# Mutations in a nanobody designed against an EthD domain-containing protein

The target is an EthD domain-containing protein from Pseudomonadota.

Target sequence: MATLIVSYPVSEGATFDRDYYLSRHIPLAQSAWGQFGLQAAEVLFPAAGQQPLAAMVIMRFADQANIDDALASPGTAEVVADVTNFTNLAPVIFRAND

Starting nanobody, numbered sequentially along the chain: EVQLVESGGGLVKPGGSLRLSCAASGFTFRLWAMAWFRQAPGKEREFVSAIDNSGDTEYVDSVKGRFTISRDNAKNSLYLQMNSLRAEDTAVYYCAAGVLPSLNDRGYHYWGQGTLVTVSS

Predicted starting complex, target first:
Amino acid sequence: MATLIVSYPVSEGATFDRDYYLSRHIPLAQSAWGQFGLQAAEVLFPAAGQQPLAAMVIMRFADQANIDDALASPGTAEVVADVTNFTNLAPVIFRAND
Amino acid sequence: EVQLVESGGGLVKPGGSLRLSCAASGFTFRLWAMAWFRQAPGKEREFVSAIDNSGDTEYVDSVKGRFTISRDNAKNSLYLQMNSLRAEDTAVYYCAAGVLPSLNDRGYHYWGQGTLVTVSS
Repeated sequence: MATLIVSYPVSEGATFDRDYYLSRHIPLAQSAWGQFGLQAAEVLFPAAGQQPLAAMVIMRFADQANIDDALASPGTAEVVADVTNFTNLAPVIFRAND
Repeated sequence: EVQLVESGGGLVKPGGSLRLSCAASGFTFRLWAMAWFRQAPGKEREFVSAIDNSGDTEYVDSVKGRFTISRDNAKNSLYLQMNSLRAEDTAVYYCAAGVLPSLNDRGYHYWGQGTLVTVSS
């Protein structure tokens, strides 16, 4: 099992459209990466107060090779291009074994 | 259309310096990791340096302390400052864009056409 975490660290002037992220961006990523063994995606938003991240998503894949294939695929360019539609932040990607 | 256009290559004597540039267009530059690769005649293309979207850098051991990668997100540009050049640095240098920095050229989505660097007496 391999995990891809995408997070959005807060900077001054941050904007983040949670509804677009959930209803448009996450489905776009699932469509682009489903063929590479994306098994689950869990979105987390900060509970209260000022926090380091505006959002994060935990994405589960079968193994690291599936993540490699997903990130290298042509569909990933569309996922990255969509980021400016919901945030002025830059994503930070973390890959984990579990 | 995504384009990566390298410039700044040329002929230089050993010990000299060059600064390579890569002008990017057609995508949101600030969101991509950027890298330089090089290919010497008769050899496979090899990793030189990368810089992620947060500005963190990585270098192949043979260029550490001599080469400096940088990016200017306002100008959609990637740079490679090459100092203390050696004959073994002779190669075509390529600009590349990917989601994460990688030592493997497979991890990059977009490539430039290359700029030739020749280090010779």

All structures and binding outcomes described here are computed predictions, not measurements.

## Round 1: R to I at position 30

The binder's R30, in CDR1, lightly brushes target T84 and the loop from T87 to A90. With isoleucine, the design ranks far lower than the starting nanobody, which remains the baseline. No reliable bound arrangement emerges, so contacts cannot explain the drop, although a branched hydrocarbon may suit this loop poorly.

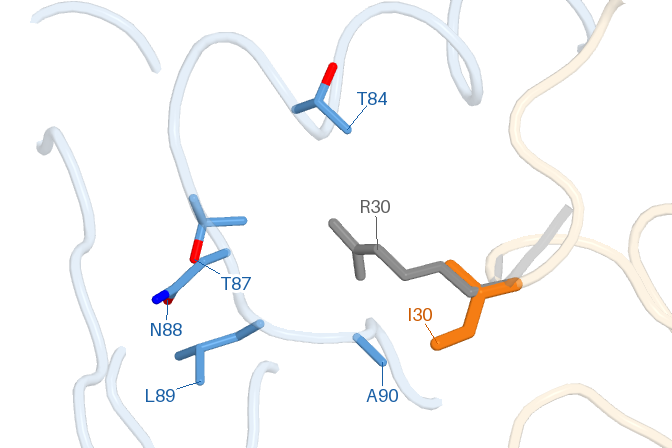
R to I at position 30, with the old side chain gray, the new one orange, and target T84 and T87 to A90 blue. In every panel, a dashed line is a polar contact in that particular model; a bond that most other predictions lack is treated as absent in the text.

## Round 2: H to V at position 109

In CDR3, H109 rests on target A72 and hydrogen bonds to the backbone of L71, A72 and S73. The mutant ranks lower. Valine keeps only the A72 contact, while binder V99 gains target L71 and binder Y110 gains target A77. The smaller side chain probably engages too little of this surface.

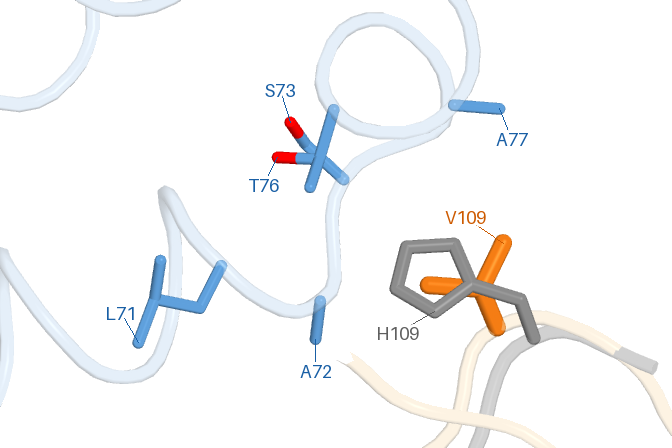
H to V at position 109, with target L71, A72, S73, T76 and A77.

## Round 3: L to E at position 100

L100, in CDR3, lies against I93 on a target strand. Glutamate ranks higher and enters the baseline. It touches target L71 and forms a salt bridge with R95, an attraction that likely outweighs repulsion from the target's nearby D68.

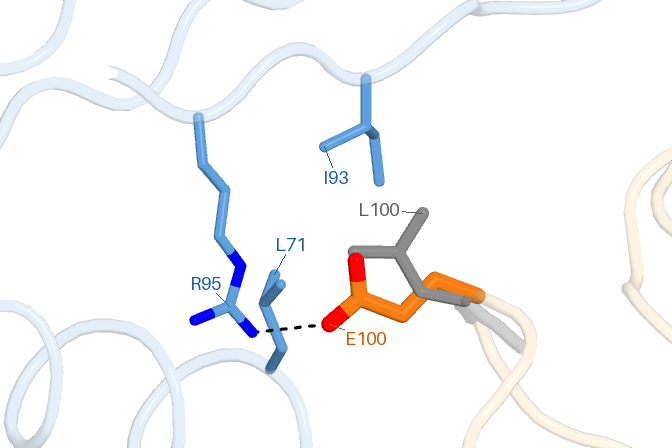
L to E at position 100, with target L71, I93 and R95.

## Round 4: R to K at position 106

In this baseline, R106 of CDR3 only grazes target A72. The ranking is essentially unchanged, and arginine stays. Lysine makes the same faint contact and keeps the positive charge, which may explain the tie.

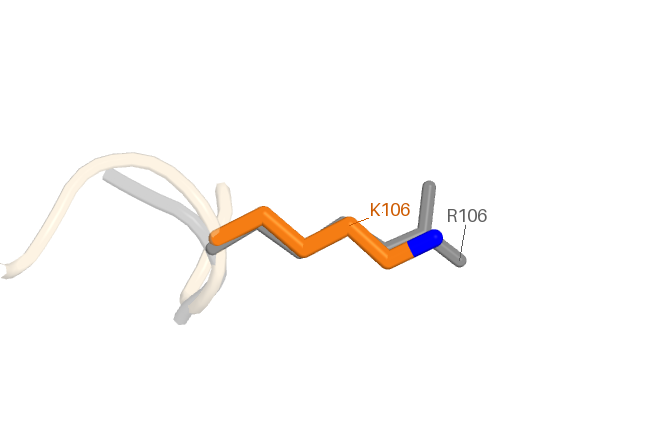
R to K at position 106, with no target residue near enough to show.

## Round 5: S to G at position 54

S54, in CDR2, makes marginal contact with target V92. The mutant ranks about level with the baseline and is not kept. Glycine has no persistent target contact, suggesting that the serine side chain contributes little.

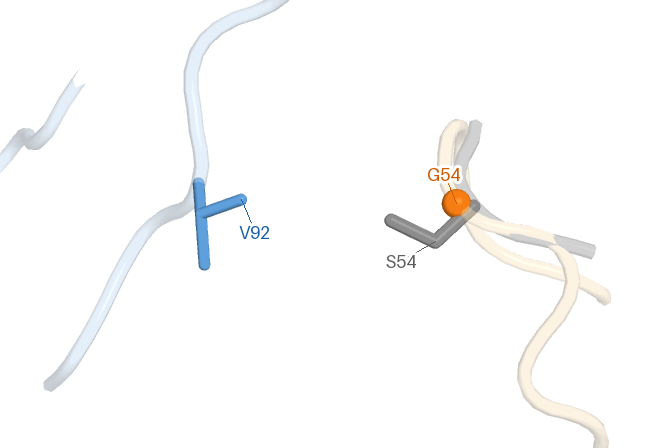
S to G at position 54, with target V92.

## Round 6: H to Y at position 109

Binder H109 now sits against target A72 and T76 and hydrogen bonds to the backbone of L71 and S73. Tyrosine ranks far lower. It lies on target S73, P74 and A77 instead, without those bonds. Its larger ring probably cannot fit where histidine sits.

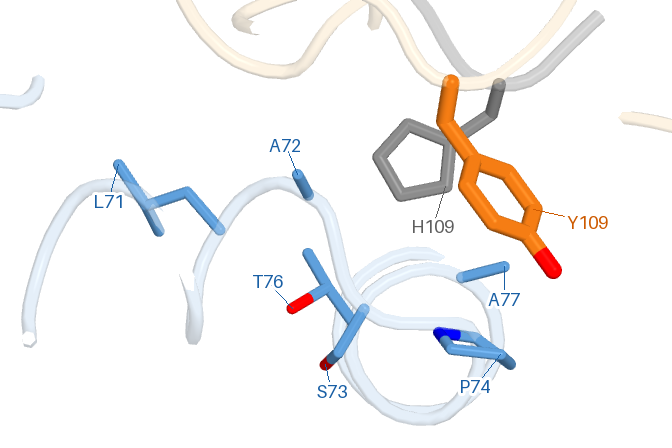
H to Y at position 109, with target L71 to P74, T76 and A77.

## Round 7: Y to F at position 110

Y110, in CDR3, just reaches target A77. Removing its hydroxyl leaves the ranking about the same, and the baseline stands. Phenylalanine skims A77 too, while binder R30 gains a hydrogen bond to the backbone of target L89. The hydroxyl appears dispensable.

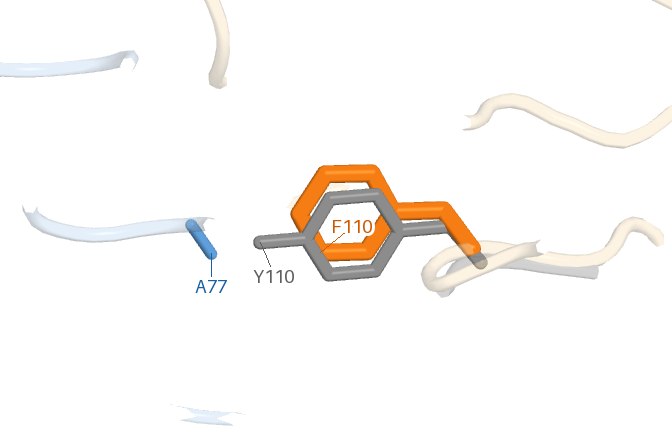
Y to F at position 110, with target A77.

## Round 8: L to V at position 31

In CDR1, L31 nestles against the hydrophobic target residues V80, V83 and A90. This mutation ranks lower. Valine keeps V80 and V83 but trades A90 for P91. Binder R30 gains contact with target N88 and backbone hydrogen bonds to T87 and L89, while binder H109 loses its bond to target S73. The shorter side chain may fill the patch less well and shift the binder.

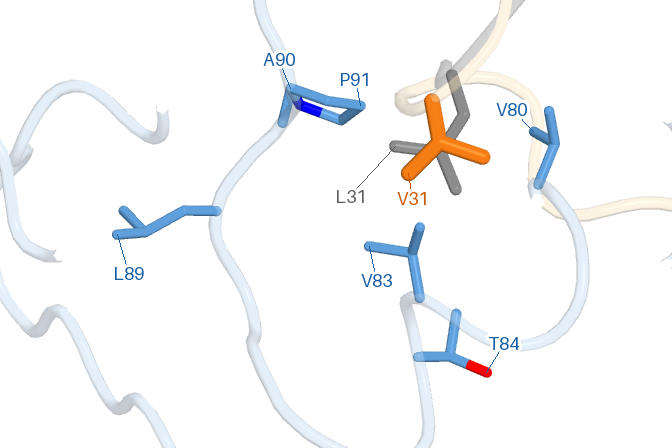
L to V at position 31, with target residues including V80, V83, A90 and P91.

## Round 9: R to P at position 30

Binder R30 hydrogen bonds to the backbone of target N88 in this baseline. With proline, the design ranks far lower. P30 makes no lasting target contact, though binder H109 gains a bond to the backbone of target A72. Proline cannot donate a hydrogen bond and may also distort CDR1.

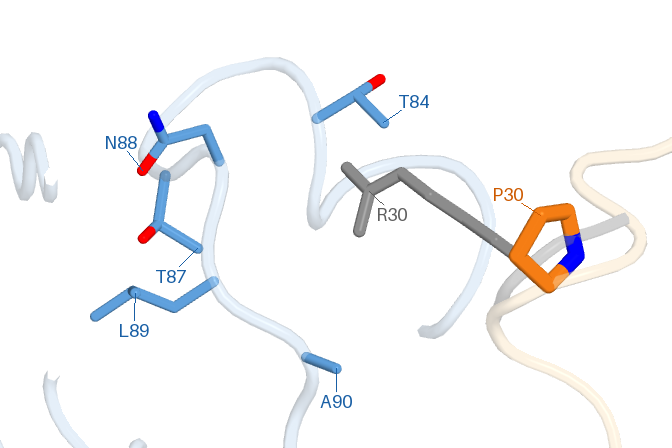
R to P at position 30, with target T84 and T87 to A90.

## Round 10: V to L at position 99

V99, in CDR3, leans on T76 in a target helix. Leucine ranks far lower, even though it reaches target V80 and I93 as well as T76. The contacts alone do not explain this, but the extra bulk may crowd a tight space.

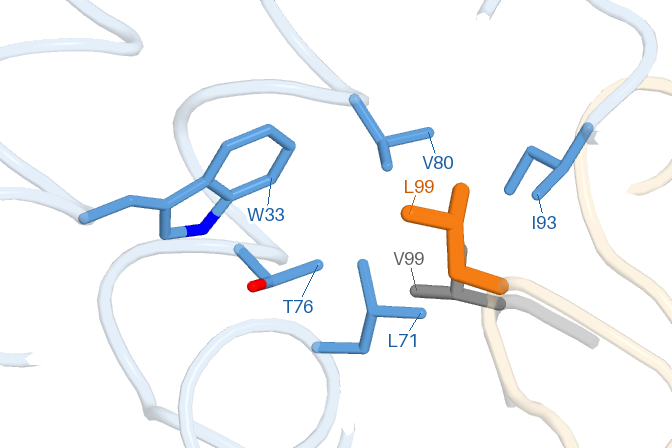
V to L at position 99, with target W33, L71, T76, V80 and I93.

## Round 11: D to S at position 52

D52, in CDR2, has no stable contact with the target. The serine variant ranks higher and becomes the baseline. Serine makes no stable contact either, so the cause is unclear. Removing a negative charge might help indirectly, perhaps by altering how CDR2 sits.

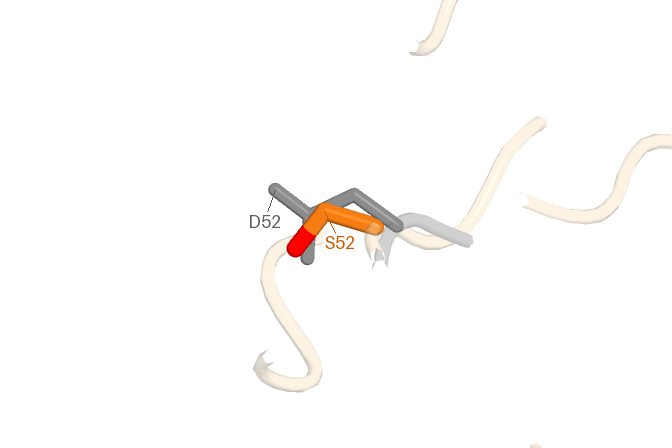
D to S at position 52, with no target residue near enough to show.

## Round 12: R to I at position 30

This mutation recurs on a baseline where binder R30 hydrogen bonds to the backbone of target N88 and L89. The design ranks lower. Isoleucine holds no consistent contact, probably because it lacks both the reach and the hydrogen bond donors that arginine offers this loop.

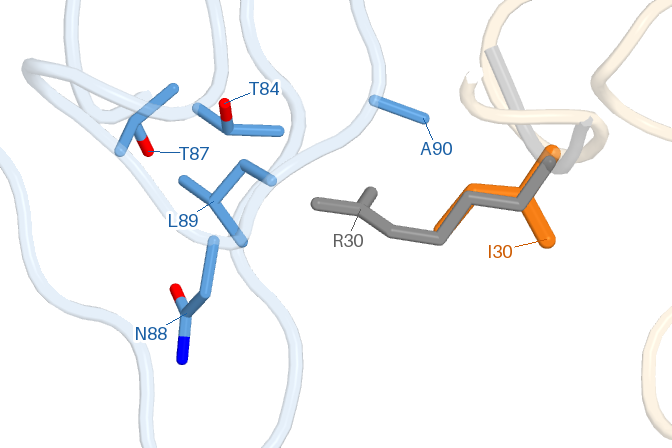
R to I at position 30, shown beside target T84 and T87 to A90.

## Round 13: H to K at position 109

Here binder H109 contacts target A72 and T76 and bonds to the L71 backbone. Lysine ranks far lower. It gives up all of these and touches only target A77. A flexible, charged chain seems a poor match for the surface at A72 and T76.

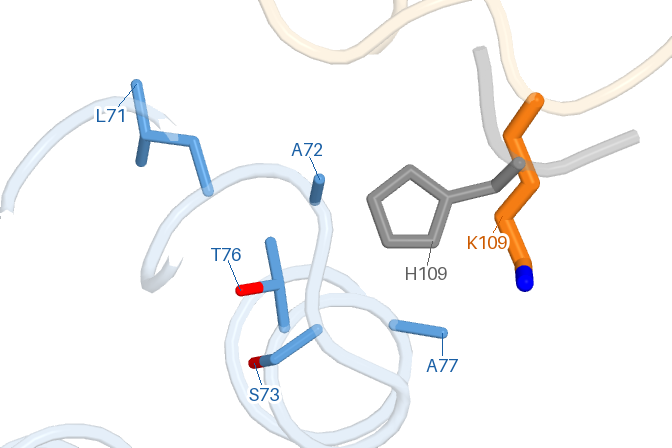
H to K at position 109, with target L71, A72, S73, T76 and A77.

## Round 14: G to M at position 107

G107, in CDR3, has no side chain and no sustained target contact. With methionine the design ranks higher, and the mutation is carried forward. M107 lies along D68, L71 and A72 of a target helix. Its long, nonpolar side chain likely covers surface that glycine leaves open.

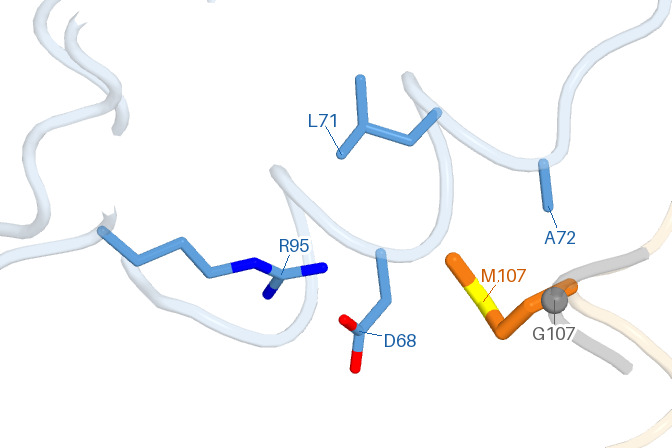
G to M at position 107, with target D68, L71, A72 and R95.

## Round 15: H to I at position 109

Binder H109 still rests on target A72 and T76 and bonds to the L71 backbone. Isoleucine ranks about the same, so histidine stays. I109 keeps A72 and T76 without the bond, and binder M107 loses target L71. Valine, tyrosine and lysine each miss one or both of A72 and T76, so fit there may matter more than hydrogen bonding, although those rounds use other baselines.

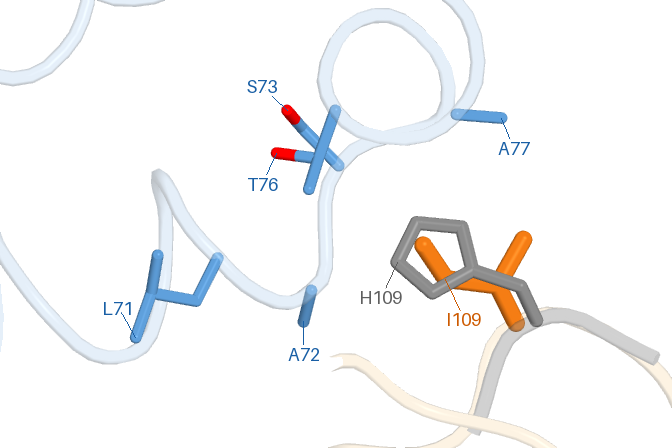
H to I at position 109, with target L71, A72, S73, T76 and A77.

## Round 16: L to Y at position 31

Binder L31 occupies the patch formed by target V80, V83 and A90. The tyrosine variant ranks lower, despite keeping those contacts and adding T84 and P91. Since the smaller valine also ranks lower, the patch appears to prefer leucine's size and shape.

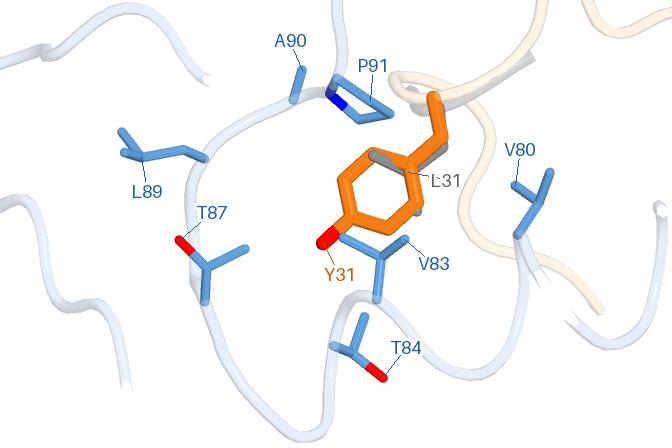
L to Y at position 31, with target residues including V80, V83, T84, A90 and P91.

## Round 17: M to E at position 107

Binder M107 spans target D68, L71 and A72. Glutamate ranks lower, and methionine is retained. E107 touches only D68, bringing two negative charges together. Repulsion and lost nonpolar contact probably both contribute.

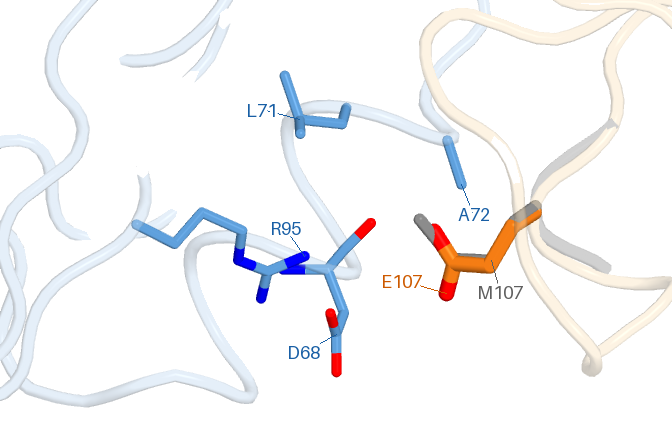
M to E at position 107, with target D68, L71, A72 and R95.

## The final design and what the target favors

The best design combines L to E at position 100, D to S at position 52 and G to M at position 107. It ranks far higher than the start, and its interface is predicted with confidence.

Final sequence: EVQLVESGGGLVKPGGSLRLSCAASGFTFRLWAMAWFRQAPGKEREFVSAISNSGDTEYVDSVKGRFTISRDNAKNSLYLQMNSLRAEDTAVYYCAAGVEPSLNDRMYHYWGQGTLVTVSS

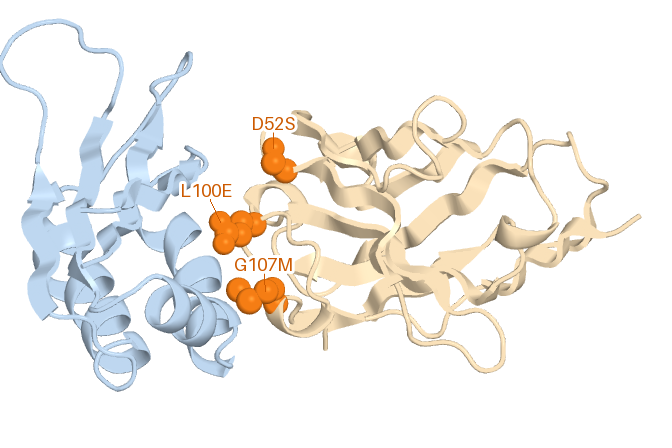
The final complex, with the target pale blue, the binder pale orange and the side chains that differ from the start as orange spheres.

In CDR1, the predictions favor arginine at position 30, bonding to the backbone of target N88 and L89, and leucine at 31, against V80, V83 and A90. In CDR2, they prefer serine to aspartate at 52. In CDR3, they favor a compact valine at 99, an acid at 100 facing target R95, a long nonpolar side chain at 107 along target L71 and A72, and histidine or isoleucine at 109 against target A72 and T76.

The modelled interface also places binder T28 on target T84, W32 on target A77 and V80, and N53 at the backbone of target P91, though no round varies these. Binder R106 forms a salt bridge with target D69, but lysine is tolerated on a baseline lacking that bridge. Positions 54 and 110 accept small changes.

The predictions disfavor isoleucine or proline at 30, valine or tyrosine at 31, leucine at 99, an acid at 107 beside target D68, and valine, tyrosine or lysine at 109. At positions 31 and 99 especially, predicted binding seems to depend more on a matching side chain size than on touching more of the target.